Researcher: The target is a bacteriocin from Lentilactobacillus, and the binder is a nanobody. Residues in both are numbered sequentially along the chain shown.

Target sequence: MKTKTMIATGLLTAGLGLGAVSTTANAASWHKGTPSALRGKWKTKPWTQSGYKYDYRSFISAHKIISEVRGLNGGPSDMAAPTVQHARYKYLGNHLYKFKGTSLGTSPSSCYIKWKSHNHIVIKPWSNNKVFSYYRY

Starting nanobody: QVQLQESGGGLVQAGGSLRLSCAASGSDGDIDFMGWYRQAPGKQREFVAISGARGIQYAGSVKGRFTISRDNAKNTVYLQMNSLEPEDTAVYYCNVFYQMQFYWGQGTQVTVSA

This is the structural model for those sequences.
């Protein structure tokens, strides 16, 4: 987002760096893929539930968000939400993005991501109020 | 909101078997993984088994004796518990991970007598 110098083109590069924003037929705001500024490997700080420590890891690539929860001291690890395959996104202003696509099981999937800095994002799943800070690694 | 209905607990002699089941309802999308935890009196809740996208995982203390299986069409997870020992006595909780949250059943008591 600090690379938001949207040269006079005025479109497509606000907060996104490479401007991976599509201007296609769904001009109502859904763009194919993911914003380039959000792409990378992301993890949360550890958290504890029922005596086990976990973190989340999310990988945001050109067309998908893949996530896993990892047990750090003997608890379970698996692929988890947010998982958004065939991703499309909508910019909602104030560095907030909504994503939609399909889960690993092919059902509809969505989440929200707020960009905080090059190395910090916040992810919120569609259906609850829990938010997670992720840090680039 | 995900709701969980457990069944199958009870009393059994050491060496015996029980089968637990848990049906999940109220999810609007895919459940990431389903599993079982247990809590013995005076102890912390501990992991038992999980079934998810990367397969099946067991706690070391139950590996080889317990078998988890899952029917994704019914959003139902099962725990076959064989060769039960008195140390397996606990309340067993069904667990679901969905939309970055764990959801828990009310628990079912399993008691293994010597």
């Amino acid at each position: 987002m600090k690379t938001k110098t949207m040269i006079a083109t005025g479109l497509l590069t606000a907060g996104l760096g490479l401007g991976a924003v599509s201007t296609t037929a769904n001009a109502a705001s859904w763009h194919k893929g993911t914003p380039s500024a959000l792409r990378g490997k992301w993890k949360t700080k550890p958290w504890t539930q029922s005596g086990y420590k976990y973190d989340y890891r999310s990988f945001i690539s050109a067309h998908k968000i893949i996530s896993e929860v990892r047990g750090l001291n003997g608890g379970p690890s698996d692929m988890a939400a947010p998982t958004v395959q065939h991703a499309r996104y909508k910019y909602l202003g104030n560095h907030l993005y909504k994503f939609k696509g399909t889960s690993l099981g092919t059902s509809p999937s969505s989440c929200y991501i707020k960009w905080k800095s090059h190395n910090h994002i916040v992810i919120k799943p569609w259906s609850n109020n829990k938010v997670f800070s992720y840090y680039r690694y | 909101q995900v709701q969980l209905q457990e069944s199958g607990g009870g009393l059994v002699q050491a060496g015996g078997s029980l089968r637990l089941s848990c049906a999940a309802s109220g999810s609007d999308g895919d459940i990431d993984f389903m599993g079982w935890y247990r809590q013995a009196p005076g102890k912390q809740r501990e992991f038992v088994a999980i079934s998810g996208a990367r397969g099946i995982q067991y706690a070391g203390s139950v590996k080889g004796r317990f078998t988890i299986s899952r029917d994704n069409a019914k959003n139902t997870v099962y725990l076959q518990m064989n060769s039960l020992e008195p140390e397996d006595t606990a309340v067993y909780y069904c667990n679901v991970f969905y939309q970055m949250q764990f959801y828990w059943g009310q628990g079912t008591q399993v008691t293994v007598s010597a």

Modeller: Every structure and ranking here is computed from predicted interfaces; none of it has been measured in an experiment.

Researcher: The first change is D30Y, in CDR1. What does D30 do before it is replaced?

Modeller: The binder's D30 hydrogen-bonds to the target's S103 and S107. With Y30, the design ranks worse than the starting design, which remains the best design so far. The model finds no reliable placement for the new interface, so no contact of Y30 can be trusted. A plausible reason is that a bulky aromatic ring is a poor replacement for a small acid facing two serines.

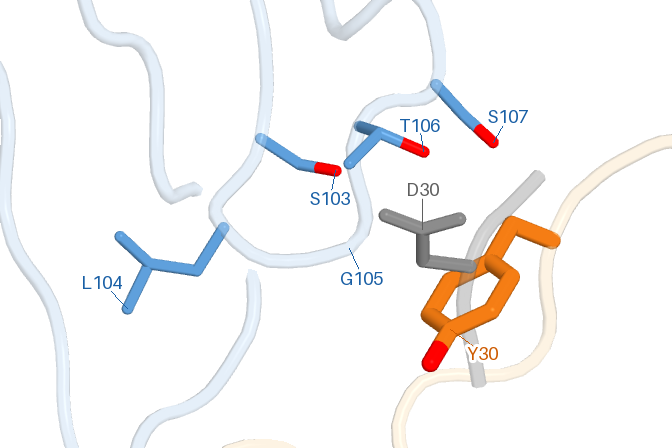
D30Y, with the old side chain in gray, the new one in orange and the target's S103, L104, G105, T106 and S107 in blue. Here and below, any dashes link polar atoms that lie close in one sampled model; some don't hold up in repeat predictions, and the text doesn't count them.

Researcher: Next is F102L, in CDR3. F102 packs against the target's Q49 and Y54. Does leucine do the same job?

Modeller: The design ranks far worse, and F102 stays. The predicted pose is again too uncertain to read, so the contacts don't explain the drop. All that can be said is that leucine, though also hydrophobic, doesn't stand in for phenylalanine here.

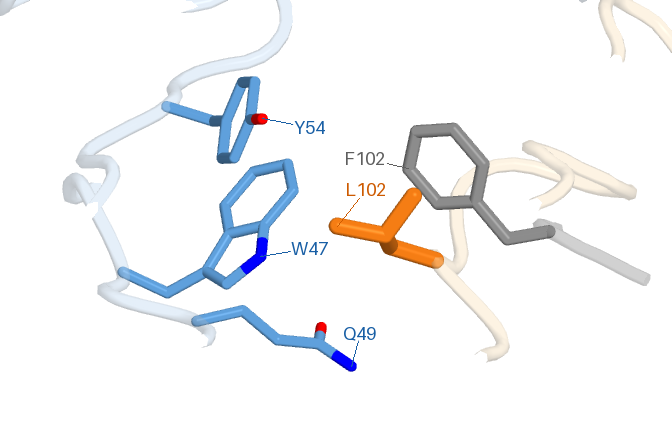
F102L beside the target's W47, Q49 and Y54.

Researcher: In CDR2, A53Q puts a longer, polar side chain where A53 packs on the target's M79 and hydrogen-bonds to D78 through its backbone.

Modeller: This one ranks about the same, so the change isn't carried forward. Q53 keeps both contacts. The hydrogen bond comes from the binder's backbone, which probably explains why the side chain matters so little.

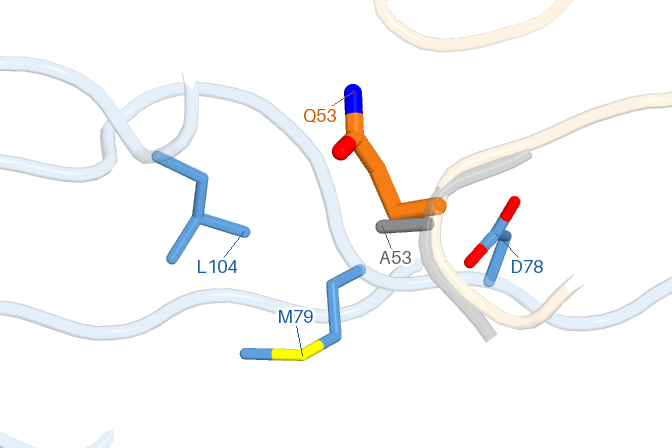
A53Q beside the target's D78, M79 and L104.

Researcher: Now three changes together: F33L + M100Q + F102H. In the best design so far, F33 packs on the target's V69 and D78, M100 on Y56, P82, P125, F132 and Y134, and F102 on Q49 and Y54.

Modeller: The design ranks far worse, and the starting design still leads. No dependable pose emerges for any of the three new residues. Trading hydrophobic bulk for smaller or more polar side chains probably weakens the predicted packing, but the trial can't say which change does the damage.

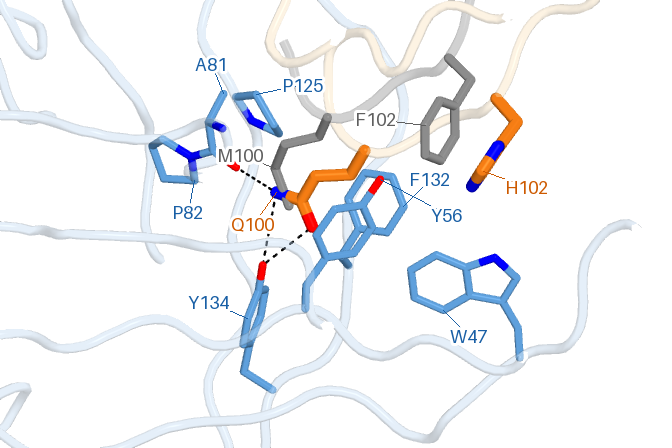
M100Q and F102H beside the target's W47, Y56, A81, P82, P125, F132 and Y134.

Researcher: Q57K comes next, in CDR2. Q57's side chain hydrogen-bonds to the backbone of the target's S77.

Modeller: With K57 the design ranks worse, so Q57 is kept. The lysine makes no lasting contact with the target. Losing that hydrogen bond, with nothing in its place, is the likely cost.

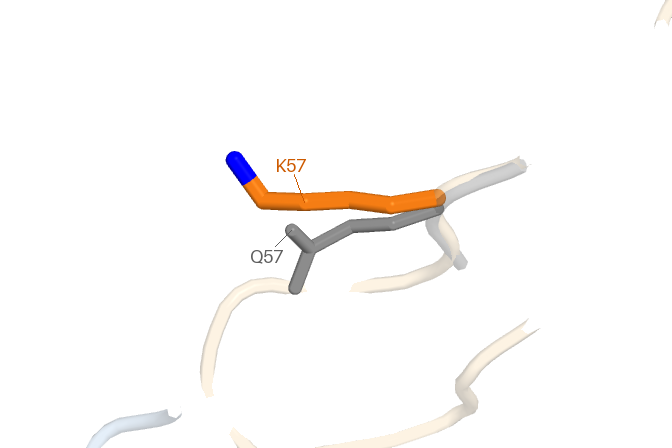
Q57K, with the old binder laid onto the new pose; no target residue is close enough to be drawn.

Researcher: F33W changes one CDR1 aromatic for a larger one. F33 packs on the target's V69 and D78.

Modeller: It ranks better and becomes the best design so far. W33 keeps both contacts and adds packing on P76, while the binder's W104 now packs on Q49. There is a price: D32 loses its contacts with A80 and A81. The larger aromatic surface probably suits this partly hydrophobic patch.

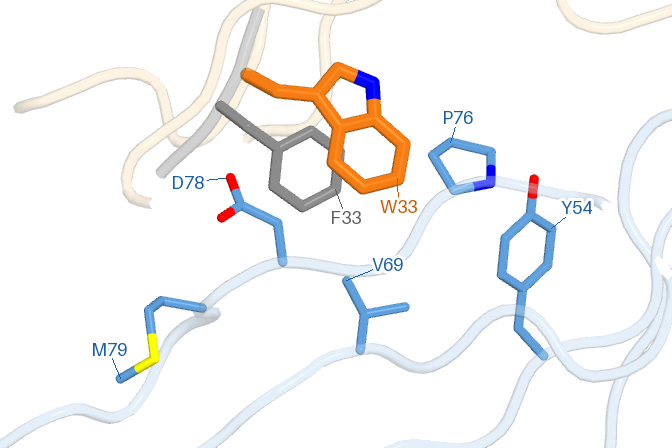
F33W beside the target's Y54, V69, P76, D78 and M79.

Researcher: With W33 in place, F102 packs on the target's W47, Q49 and Y54. The change is F102N, a small polar side chain for a large aromatic one.

Modeller: The two designs rank about the same, and F102 is retained. N102 touches only Q49, but contacts appear elsewhere: D30 hydrogen-bonds to S103, D32 packs on A80 and Q99 packs on P125. Those gains may offset the lost packing. Asparagine's polarity also suits a glutamine neighbour.

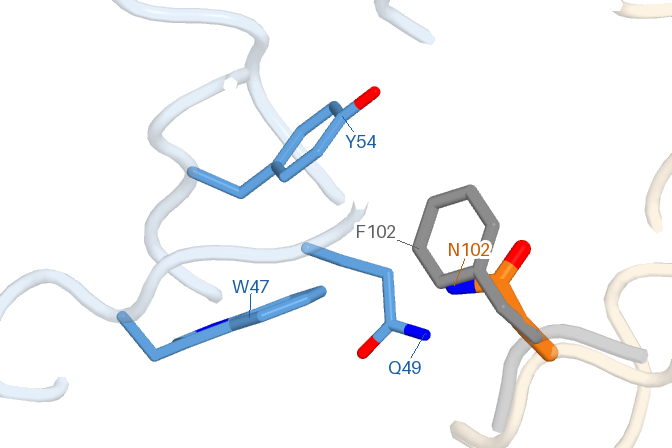
F102N beside the target's W47, Q49 and Y54.

Researcher: G52T adds a side chain in CDR2, where G52 lies close to the target's D78 without really pressing on it.

Modeller: The design ranks far worse, so the glycine stays. The model gives no trustworthy pose for T52. Glycine is the smallest residue, and there may simply be no room for anything larger at this point.

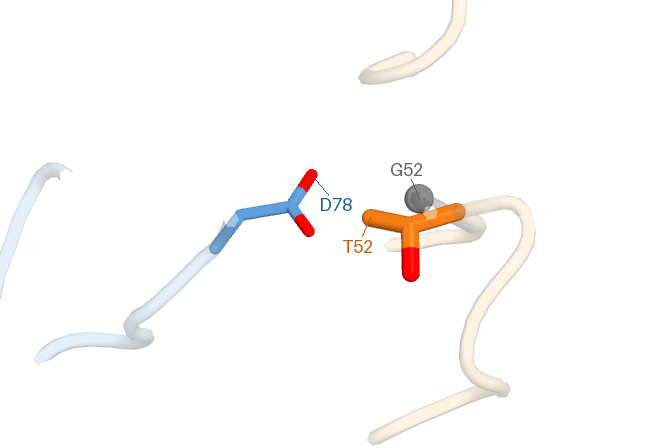
G52T beside the target's D78.

Researcher: Back to CDR1 with D30A. In the best design so far, D30 makes only a loose approach to the target's S107.

Modeller: It ranks worse, and D30 is kept. A30 has no lasting contact with the target. Alanine can't offer the polar interactions that aspartate can, which may matter beside serines, though so slight a contact leaves much of the result unexplained.

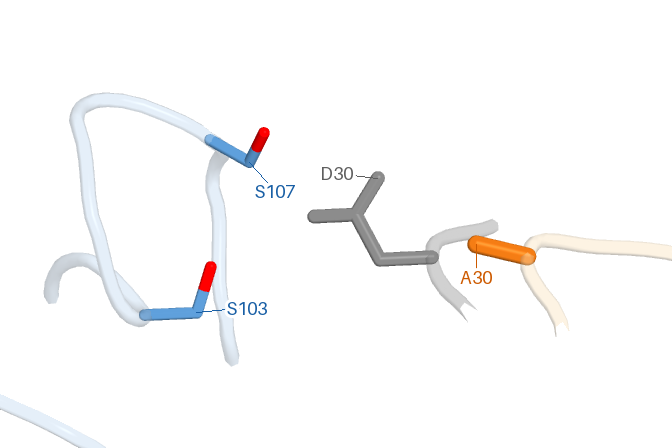
D30A beside the target's S103 and S107.

Researcher: Q101E, in CDR3, swaps a neutral side chain for an acid of similar size. Q101 sits loosely near the target's Y56 and N128.

Modeller: This design ranks better and takes over as the best design so far. E101 packs on the target's K130 and forms a salt bridge with it. Opposite charges are the likely reason. Elsewhere, D30 hydrogen-bonds to S103, D32 packs on A80 and Q99 packs on P125.

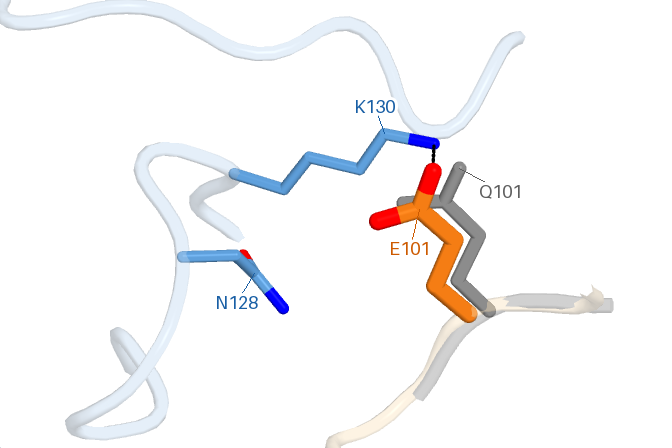
Q101E beside the target's N128 and K130.

Researcher: A53S returns to CDR2, where A53 still packs on the target's M79 and uses its backbone to hydrogen-bond to D78.

Modeller: It ranks about the same and isn't adopted. S53 preserves both contacts, as Q53 does. Q99 exchanges its packing on P125 for a hydrogen bond to the backbone of S127. The backbone bond at position 53 probably makes the design indifferent to this small change too.

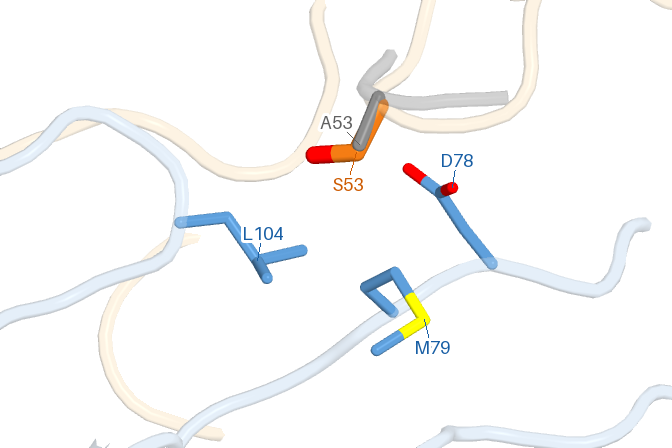
A53S beside the target's D78, M79 and L104.

Researcher: F102L comes up again, this time with W33 and E101 present. F102 now packs on the target's W47, Q49 and Y54.

Modeller: The design ranks far worse once more, and F102 remains. As before, the pose is too unsure to show what L102 touches. The new background doesn't rescue leucine, and the contacts can't say why, especially as asparagine is tolerated.

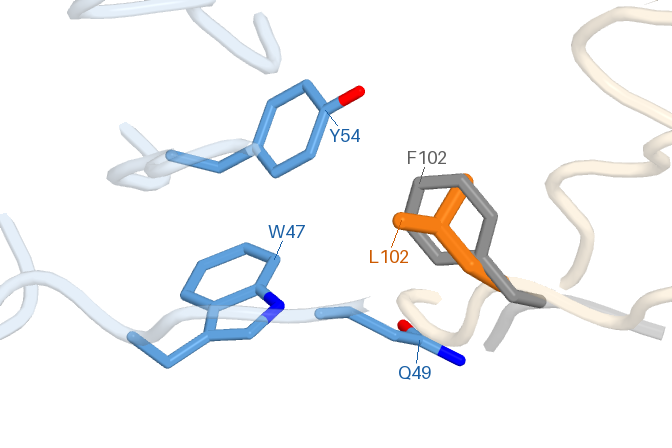
F102L, on the newer background, beside the target's W47, Q49 and Y54.

Researcher: Three changes arrive together: D30S + D32N + A53S. D30 hydrogen-bonds to the target's S103 and S107. D32 packs on A80 and hydrogen-bonds to the backbone of A81, and A53 makes its usual contacts.

Modeller: The combination ranks worse, so none of it is carried forward. S30 finds no lasting contact, N32 only comes near D78, and S53 keeps what A53 had. Contacts also vanish from D28 to W126, Q99 to P125 and M100 to Y134. A53S alone is neutral, so suspicion falls on the CDR1 pair, perhaps through its lost hydrogen bonds, but the trial doesn't separate the two.

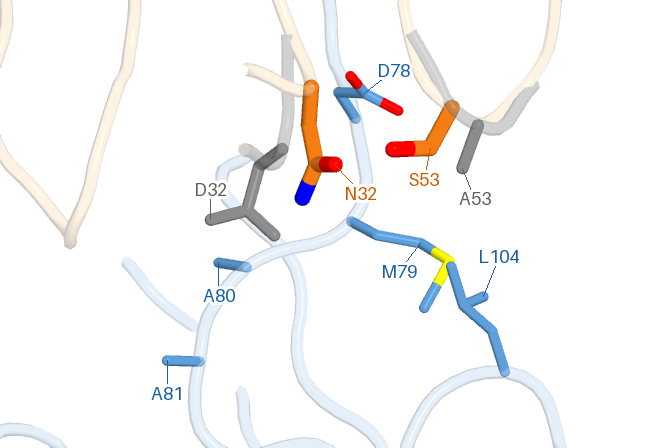
D32N and A53S beside the target's D78, M79, A80, A81 and L104.

Researcher: F102W makes the aromatic side chain larger. F102 packs on the target's W47, Q49 and Y54.

Modeller: It ranks far worse, and phenylalanine holds its place. W102 still packs on Q49 and Y54 but loses W47. Farther away, D28 loses W126 and D30 loses both serines. The extra bulk may disturb the fit, though size can't be the whole story, since the smaller leucine fails as well.

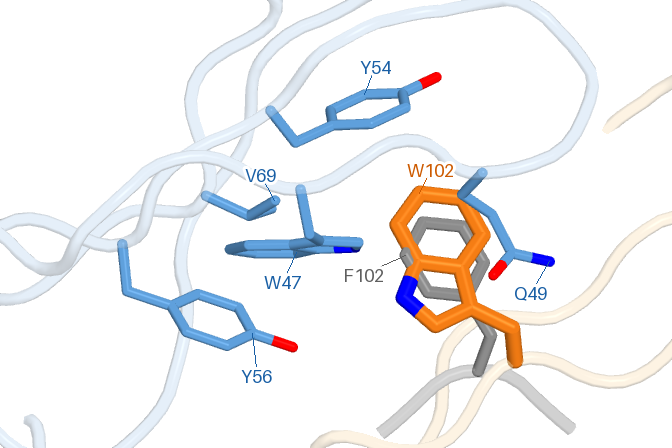
F102W beside the target's W47, Q49, Y54, Y56 and V69.

Researcher: Another triple: G29F + F97D + Y98R. G29 lies near the target's W126, F97 packs on Y56 and V69, and Y98 sits loosely by W126 and S127.

Modeller: The design ranks far worse and is set aside. F29 and R98 make no lasting contact, and D97 only hovers near Y56 and V69. D28, D30 and D32 also lose contacts. A charged aspartate is probably a poor match for V69, but the blame can't be divided among the three changes.

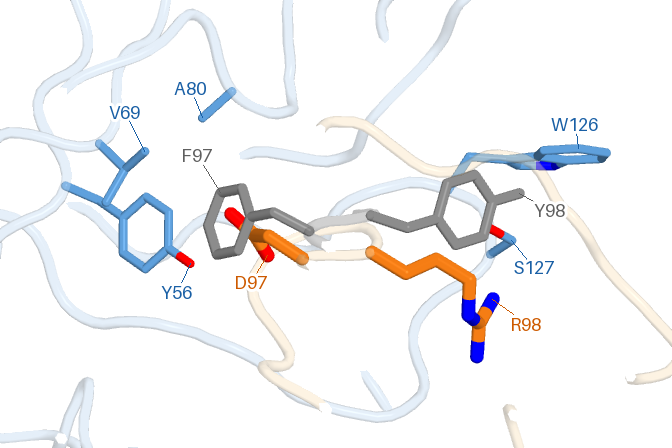
F97D and Y98R beside the target's Y56, V69, A80, W126 and S127.

Researcher: D30S + D32N reappears, now with F97N. The two aspartates hold the same contacts with the target's S103, S107, A80 and A81, and F97 packs on Y56 and V69.

Modeller: This combination ranks better and becomes the best design so far. S30 has no lasting contact and N32 lies only loosely near D78 and L104. N97, however, hydrogen-bonds to Y56, D28 gains a hydrogen bond to S127, and F102 now packs on V69. The same CDR1 pair ranks worse alongside the otherwise neutral A53S, which hints that N97's polar contact helps. No trial tests F97N alone.

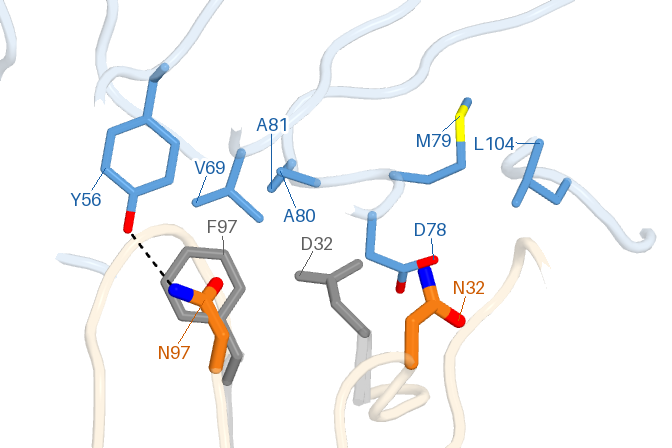
D32N and F97N beside the target's Y56, V69, D78, M79, A80, A81 and L104.

Researcher: I56P puts a rigid residue into CDR2, at a position with no lasting contact with the target.

Modeller: It ranks about the same, so I56 stays. P56 doesn't touch the target either, and the only recorded loss is R54's packing on M79. A side chain that makes no contact probably has little direct influence.

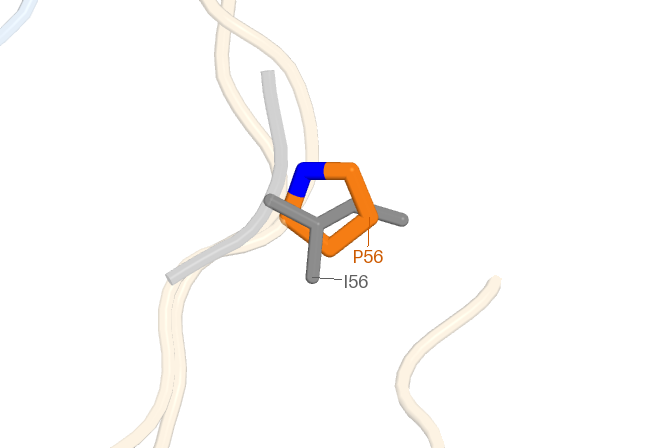
I56P, with no target residue close enough to be drawn.

Researcher: Y98T, in CDR3, replaces an aromatic residue with a small polar one. Y98 sits loosely near the target's W126 and S127.

Modeller: The design ranks far worse, and Y98 is kept. T98 makes no lasting contact. D28 loses W126 and S127, and N97 loses its hydrogen bond to Y56. Threonine is probably too small to replace tyrosine beside a tryptophan.

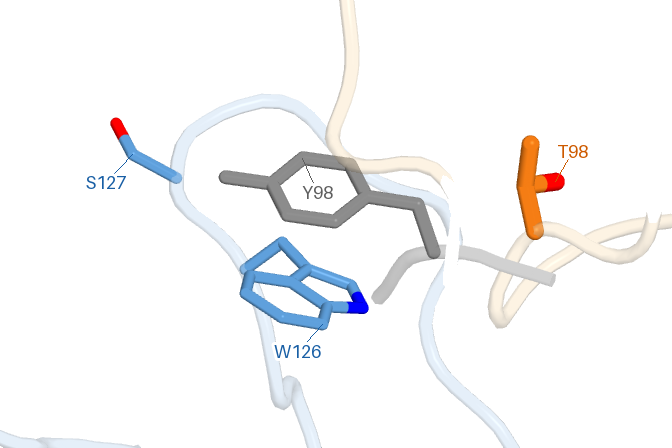
Y98T beside the target's W126 and S127.

Researcher: Which design stands at the end, and how does it compare with the start?

Modeller: The best is the one carrying D30S + D32N + F33W + F97N + Q101E, and it ranks far better than the starting design.

Final nanobody: QVQLQESGGGLVQAGGSLRLSCAASGSDGSINWMGWYRQAPGKQREFVAISGARGIQYAGSVKGRFTISRDNAKNTVYLQMNSLEPEDTAVYYCNVNYQMEFYWGQGTQVTVSA

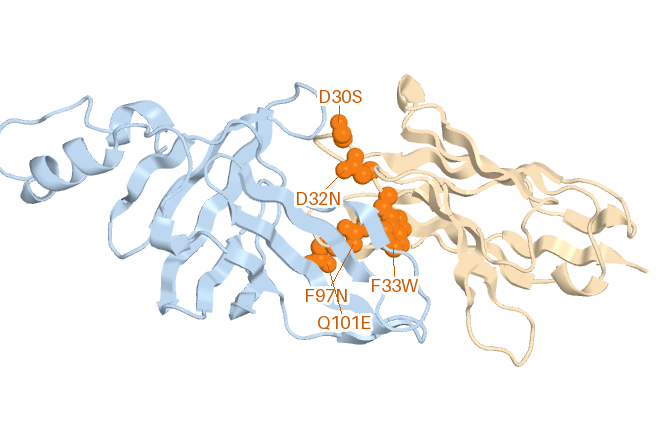
The whole final complex, with the target in pale blue, the binder in pale orange and the changed side chains as orange spheres.

Researcher: What does this target want from a binder?

Modeller: The predictions favor a large aromatic at position 33, where W33 covers the target's V69, P76 and D78, and an acid at 101 to pair with K130. They favor keeping F102 against W47, Q49, Y54 and V69: leucine and tryptophan rank far worse, while asparagine is tolerated.

In CDR2, Q57 should keep its side-chain hydrogen bond to S77's backbone, and G52 should stay small. Position 53 is forgiving, because its backbone makes the bond to D78. R54 forms a salt bridge with E68 and M100 fills a pocket of mostly aromatic and proline residues; both look worth keeping, though R54 is never changed and M100 only within a failed triple.

Y98 is best left aromatic near W126. Asparagine at 97 looks promising for its bond to Y56, but it is only tested in company. Position 30 depends on context: tyrosine and alanine rank worse, yet serine appears in the best design. What to avoid is bulk at 52, losing the polar side chain at 57, and assuming that one hydrophobic residue can replace another at 102.